# An antibody Fv against a bacterial ribosomal subunit interface protein

The starting design was an antibody Fv that sat across two helices of a bacterial ribosomal subunit interface protein and over an adjoining loop. Every structure and binding change described here came from computation, and none was seen in an experiment. Residues are numbered sequentially along each chain, not by an antibody scheme.

Target: MRTNIKATGVELTAALKAYVDDKMSMLDKFVGGYEDVYADVEIGKRTKHHKTGDWFFAEANLYLSGRAARQVNEEADLYAAIDKMKDGLAALVRNREKRKNTLFRRGARRIKNFFRPGD

Starting design: VH: QVQLVQSGAEVKKPGASVKVSCRASGYTITNTGISWVRQAPGQGLEWMGWILGGRDFPDYSQKLQGRVTMTTDTSTNTVYMELRTLQSDDTAVYYCAREPFPTTENGEGGAFDVWGQGTTVTVSS VL: DVVMTQSPLSLPVTLGQPASISCRSSQSLLLNGENYYLNWFQQGPGQSPRRLIYKASNRASGVPDRFSGSGSGTDFTLKISRVEAEDVGVYYCMQDVTTPYTFGGGTKVEIK

Predicted starting complex, target first:
Amino acid sequence: MRTNIKATGVELTAALKAYVDDKMSMLDKFVGGYEDVYADVEIGKRTKHHKTGDWFFAEANLYLSGRAARQVNEEADLYAAIDKMKDGLAALVRNREKRKNTLFRRGARRIKNFFRPGD
Amino acid sequence: QVQLVQSGAEVKKPGASVKVSCRASGYTITNTGISWVRQAPGQGLEWMGWILGGRDFPDYSQKLQGRVTMTTDTSTNTVYMELRTLQSDDTAVYYCAREPFPTTENGEGGAFDVWGQGTTVTVSS
Amino acid sequence: DVVMTQSPLSLPVTLGQPASISCRSSQSLLLNGENYYLNWFQQGPGQSPRRLIYKASNRASGVPDRFSGSGSGTDFTLKISRVEAEDVGVYYCMQDVTTPYTFGGGTKVEIK
């Protein structure tokens, strides 16, 4: 999928860009039923006021037919944050299908921040 | 201090394989890229490929695809490059070089801030 | 592949005088609208390369301030303001905007 990448507190090297693109491409098989699929990904380093050492984050907004799913992960390892961000997005897309199937029952648990209109 | 120390010189016959090691000290190879670059006698520099330390995520030059394998061993902080089916035009000095983790605190980005000392591989019949 | 073209191939210089090396790329080295991913290396006789300049104009740690890099887009320059004897060797530019990473052909700097 088309992926726009921003780096904050780290430099976006060719290697880091390739890693993000590879992880996002693993989602292609789950999003084939949507139009206008793309993602905005931010990766980087945060200052952790309450923890020792460097902390890294990966944040994505995945746009599926004009709706957005957002995932944020923080880890002590930048590549681990990217991995977990991809896994979280995969779960959000899968849970959309489960949510459709259970919406009929009323009282189905609302999945917070699943998709947002017009983001 | 950050160093990359490579294995010693090798003499090989055509058709053989060579495996060169690159041991890092002064930092952990996890989260950093290691490239391999070679230089034939009297020639310029040629990028062979890279691998992301601690991840099974290599990328090889198309010229060498199918003949080269790069691996990492995080327990020994070492990167390996294996070149198979050697030919006489594979005679070169082989370097490992790292990409620094590009943090704003260090102020450095770009590639190949540290190079290994080089490993001479001679392929002769 | 991004083709990197250096000139001159050979650069005889007089000690204490300036030197200038040109590098041109076959496509823009701008990544994500932010930085030009062009590096300069020096390789002394019998030595490994060492980095002088990264991201077109940033001097690497420990590199004397007589070295400077400039340029944008596809045209880049390395300058040595006052050549010293230790500056002999072959200079390479390299792009790291996309794989495969590619080097210029080299510029041999020699003292006259």

VH covered the helices, with Trp50 against target Ala15, Leu52 against target Tyr19 and Tyr79, and Phe57 over target Ala18, Tyr19 and Asp22. VH Arg55 paired with target Asp77 and Asp83, while CDR-H3 reached target Phe56, Lys45 and the backbone of Glu11. VL met the loop, with Asn32 on target Leu12 and both Tyr37 and Lys55 on target Glu11. VL Tyr101 rested on target Ala14.

Each design was made from, and compared with, the best one so far, called the baseline.

## 1. VL L31F

The swap L31F in CDR-L1 was predicted to be harmful. The leucine had only grazed target Leu12, and with phenylalanine the complex could not be modelled reliably. The ring may have been too bulky, but there were no contacts to confirm that.

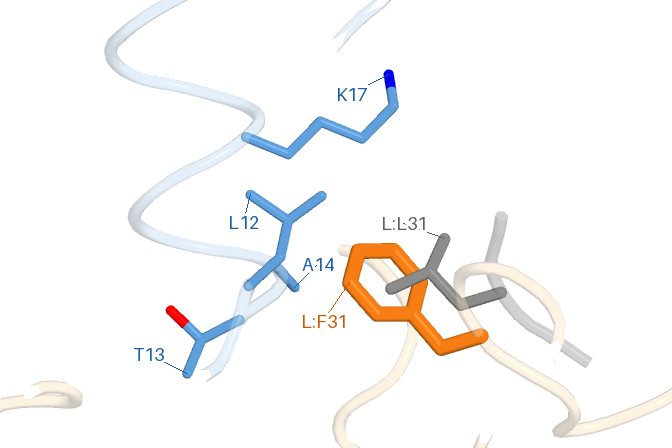
VL L31F near target Leu12, Thr13, Ala14 and Lys17, with the old side chain in gray, the new one in orange and target residues in blue. The close-ups each come from a single predicted structure, whose polar contacts are dashed; the text counts only contacts that most of the models share.

## 2. VH F57L

With F57L in CDR-H2, the design was expected to be a weaker binder. The phenylalanine had lain over target Ala18, Tyr19 and Asp22, spanning a turn of helix. The leucine version had no dependable placement, so I could only infer that the broad ring covered this surface better.

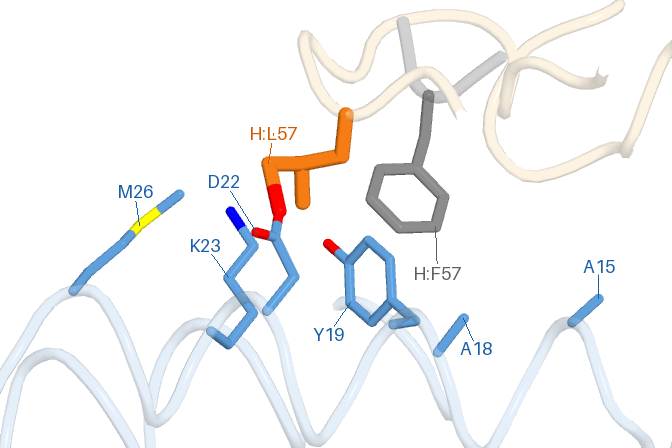
VH F57L beside target Ala18, Tyr19, Asp22 and their neighbours.

## 3. VL E34D

Shortening an acidic CDR-L1 side chain with E34D was predicted to be damaging. The glutamate had no lasting contact with the target, and the aspartate design gave no trustworthy model, leaving the result unexplained. The starting design remained the baseline.

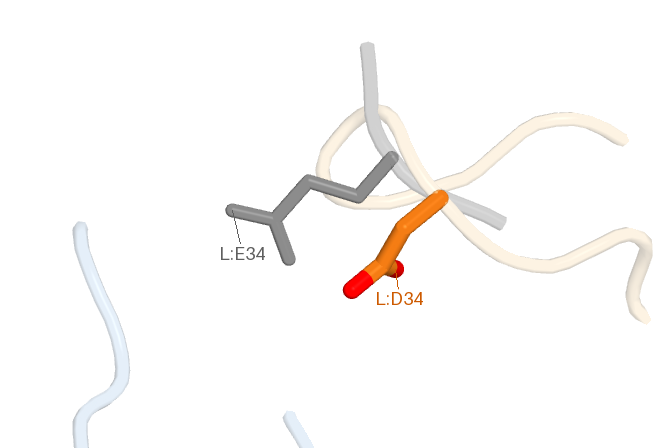
VL E34D, with no target residue near enough to be drawn.

## 4. VL Y37R

Y37R in CDR-L1 was predicted to be highly advantageous. The tyrosine had leaned on target Glu11 and hydrogen-bonded to it, whereas arginine formed a salt bridge with the same residue. A positive guanidinium group probably suited that carboxylate better than a neutral hydroxyl did, even with VL Lys55 already alongside. This design became the baseline, and VL Arg37 was carried forward.

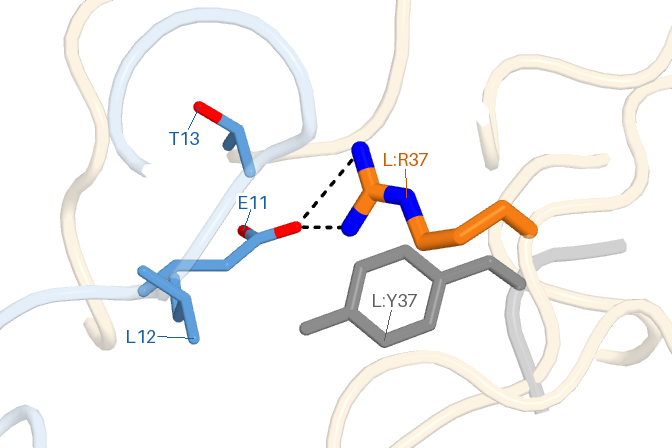
VL Y37R with target Glu11, Leu12 and Thr13.

## 5. VH R55L

The design carrying R55L in CDR-H2 was expected to be a much weaker binder. In the baseline, the arginine lay against target Tyr19 and Tyr79 and formed salt bridges to target Asp77 and Asp83. Leucine kept both tyrosine contacts but had nothing to offer the aspartates, which pointed to charge as the important contribution. The arginine stayed.

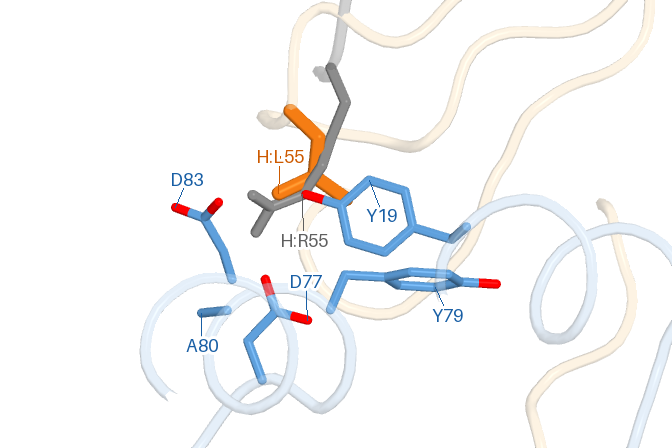
VH R55L among target Tyr19, Asp77, Tyr79, Ala80 and Asp83.

## 6. VL Y101I

In CDR-L3, Y101I was predicted to be harmful. The tyrosine had rested on target Ala14, while isoleucine found no consistent partner. Elsewhere, VH Glu99 gained a hydrogen bond and packing with target Thr13, and VL Leu31 met target Lys17. Those additions apparently did not make up for the missing ring, and the swap was dropped.

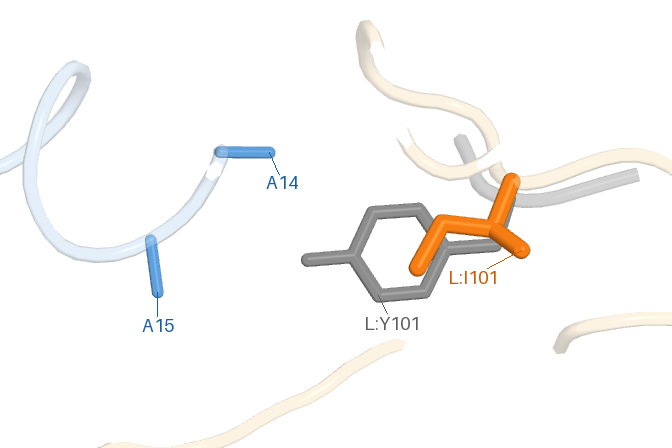
VL Y101I next to target Ala14 and Ala15.

## 7. VH F57I

F57I in CDR-H2 was predicted to be severely damaging. Phenylalanine had covered target Ala18, Tyr19 and Asp22, but the isoleucine design could not be placed on the target with confidence. A side chain branched close to the backbone may be a particularly poor substitute for a flat ring against this helix.

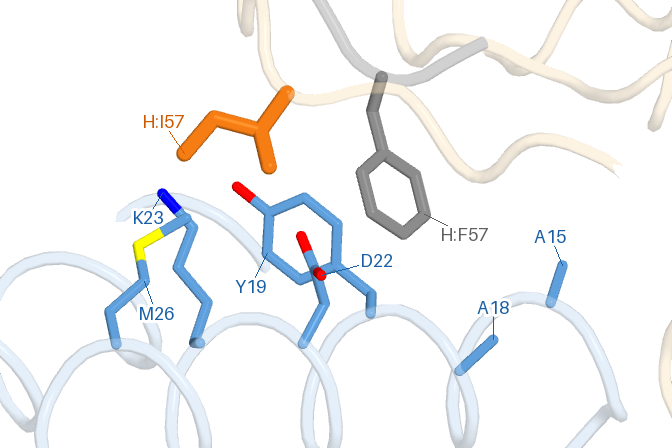
VH F57I with target Ala18, Tyr19, Asp22 and nearby residues.

## 8. VL Y101A

Trimming the CDR-L3 tyrosine with Y101A was predicted to be very harmful. Like isoleucine, alanine lost the contact with target Ala14. The larger penalty suggested that bulk mattered here, perhaps to support neighbouring side chains as well as to reach the target. The baseline still carried VL Y37R alone.

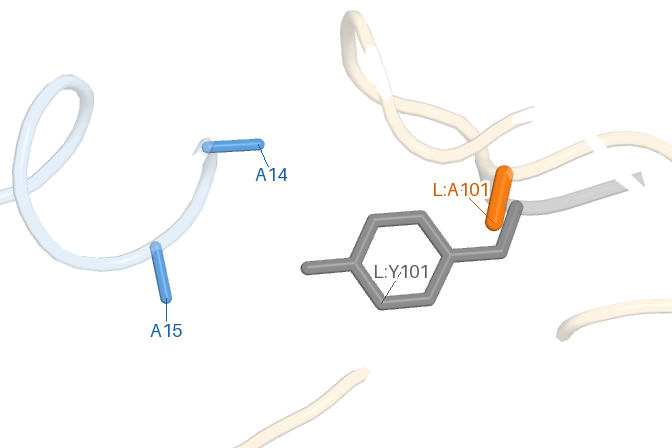
VL Y101A near target Ala14 and Ala15.

## 9. VH G33L

With G33L in CDR-H1, the design was expected to be a stronger binder. Glycine had made no stable contact, whereas leucine reached target Ala15, plausibly filling space over its small, nonpolar methyl group.

The surroundings shifted too. VH Asn31 gained packing with target Asp77, VH Trp50 with target Ala14 and VH Phe101 with target Val10, while VL Tyr101 came away from target Ala14. Some of the benefit may have come from this resettling. The baseline became VL Y37R + VH G33L.

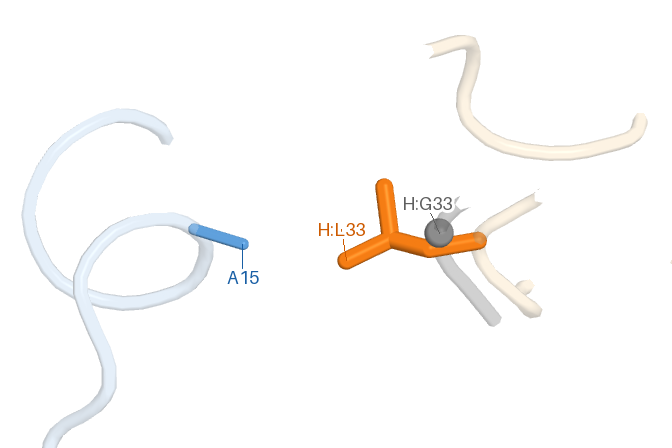
VH G33L beside target Ala15.

## 10. VH F101I

The CDR-H3 swap F101I was predicted to be damaging. Phenylalanine had nestled against target Val10, Phe56 and Leu78, a hydrophobic patch assembled from a loop, a strand and a helix. Isoleucine merely brushed target Tyr79, and VH Trp50 lost its contact with target Ala14. The ring's reach seemed necessary to span the patch, and phenylalanine was retained.

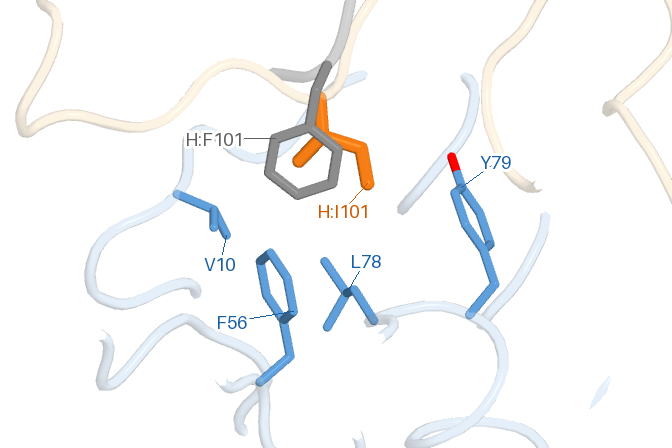
VH F101I with target Val10, Phe56, Leu78 and Tyr79.

## 11. VH F57L

Made again on the current baseline, F57L was still predicted to be harmful. This time the contacts could be read: leucine held on to target Tyr19 but lost Ala18 and Asp22. That supported the idea that the ring's value lay in how much of the helix it covered, and the baseline stood.

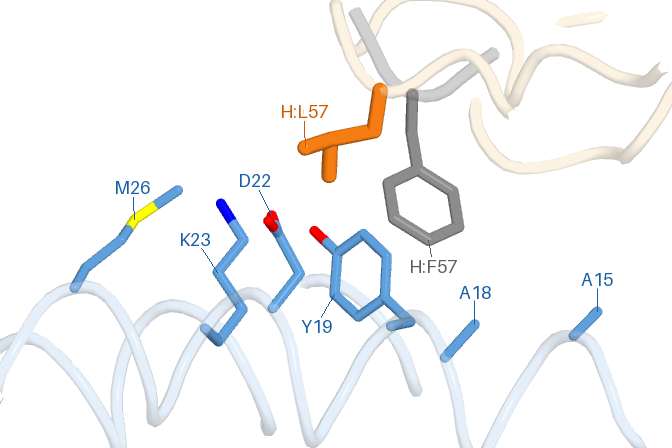
VH F57L and the target residues around Ala18, Tyr19 and Asp22.

## 12. VL N32D

N32D in CDR-L1 was predicted to be tolerated, with essentially no change. Asparagine had pressed against target Leu12 and hydrogen-bonded to its backbone, whereas aspartate kept only a glancing touch. Those contacts apparently contributed little on balance. The swap was not carried forward.

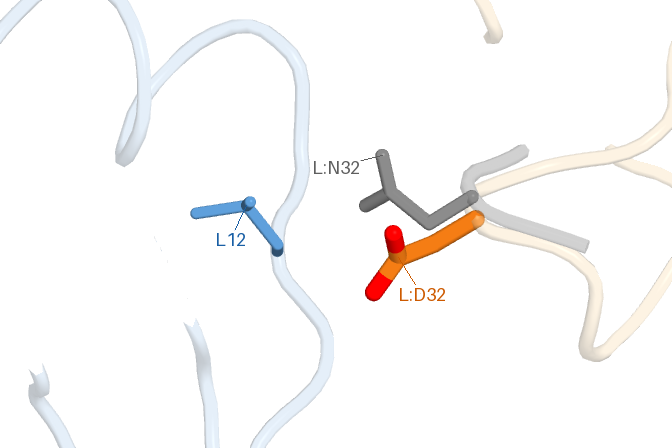
VL N32D next to target Leu12.

## 13. VH T104S

Removing a methyl group in CDR-H3 with T104S was predicted to be harmless, though no improvement. Serine preserved the hydrogen bond to the backbone of target Gly9 but gave up threonine's packing against target Gly9 and Val10. The methyl therefore looked dispensable, while the hydroxyl, common to both, went untested. Threonine remained in the baseline.

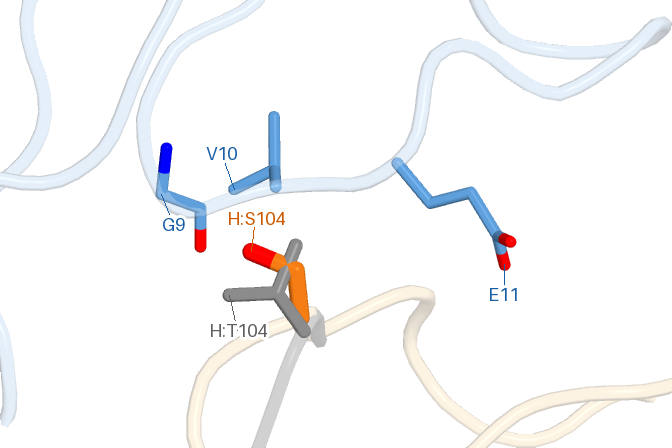
VH T104S along target Gly9, Val10 and Glu11.

## 14. VH W50L

W50L in CDR-H2 gave a design expected to be a far weaker binder. Tryptophan had covered target Ala14 and Ala15, but leucine made no persistent contact, and VH Thr104 also lost its packing against target Gly9. Alanines project so little that the antibody probably had to supply the bulk, which the large indole could do. The swap was discarded.

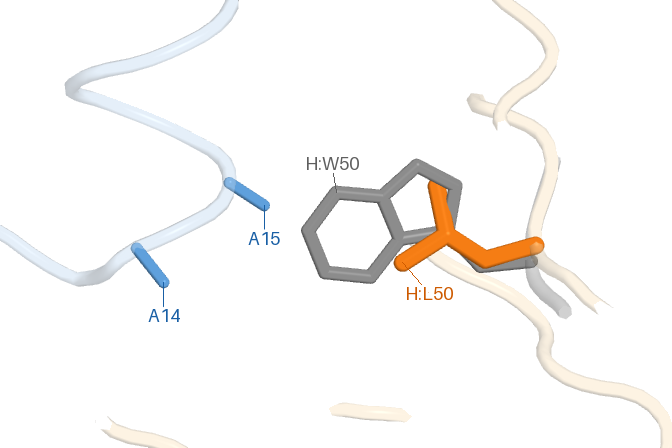
VH W50L with target Ala14 and Ala15.

## 15. VH R55K

R55K in CDR-H2 was predicted to be tolerated, about level with the baseline. Arginine had bridged target Asp77 and Asp83, lain against target Tyr19 and Tyr79, and hydrogen-bonded to Tyr19. Lysine kept only the salt bridge to target Asp83.

Leucine had earlier kept the packing without the charge and fared far worse, so the positive charge seemed to be what counted. With no gain from lysine, arginine stayed.

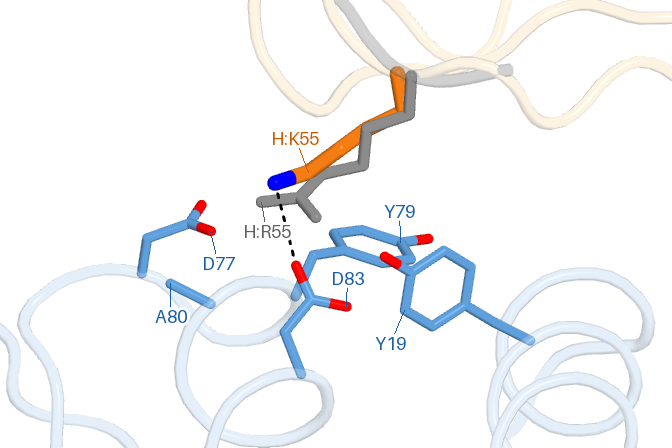
VH R55K among target Tyr19, Asp77, Tyr79, Ala80 and Asp83.

## The final design

The best design was VL Y37R + VH G33L. It was expected to be a much stronger binder than the start, although confidence in its modelled interface was only moderate.

Final design: VH: QVQLVQSGAEVKKPGASVKVSCRASGYTITNTLISWVRQAPGQGLEWMGWILGGRDFPDYSQKLQGRVTMTTDTSTNTVYMELRTLQSDDTAVYYCAREPFPTTENGEGGAFDVWGQGTTVTVSS VL: DVVMTQSPLSLPVTLGQPASISCRSSQSLLLNGENYRLNWFQQGPGQSPRRLIYKASNRASGVPDRFSGSGSGTDFTLKISRVEAEDVGVYYCMQDVTTPYTFGGGTKVEIK

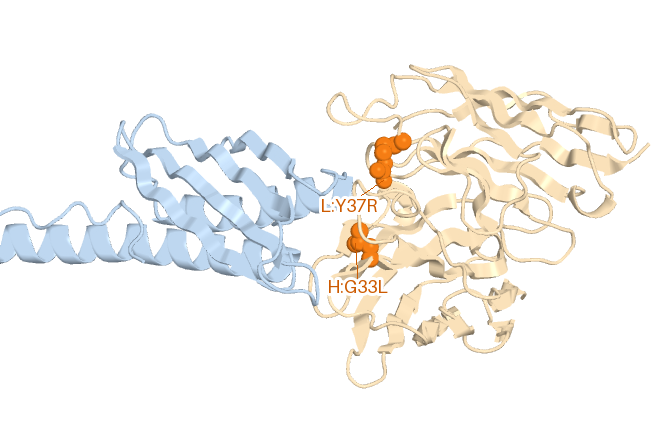
The final complex, with the target in pale blue, the Fv in pale orange and the side chains of VL Arg37 and VH Leu33 as orange spheres.

## What this target wants from a binder

The predictions favored positive charge at two acidic sites: arginine at VL 37 facing target Glu11, and arginine or lysine at VH 55 facing target Asp83. They also favored broad aromatic cover, with VH Trp50 over target Ala14 and Ala15, VH Phe57 along the helix at target Tyr19, and VH Phe101 on target Val10, Phe56 and Leu78. Leucine at VH 33 added nonpolar contact with target Ala15. Tyrosine was preferred at VL 101, though it was tested only before VH Leu33 arrived.

The swaps to avoid were those that traded these rings for smaller aliphatic side chains or removed the charge at VH 55. VL L31F and VL E34D were also disfavored, for unclear reasons, while aspartate at VL 32 and serine at VH 104 made little predicted difference.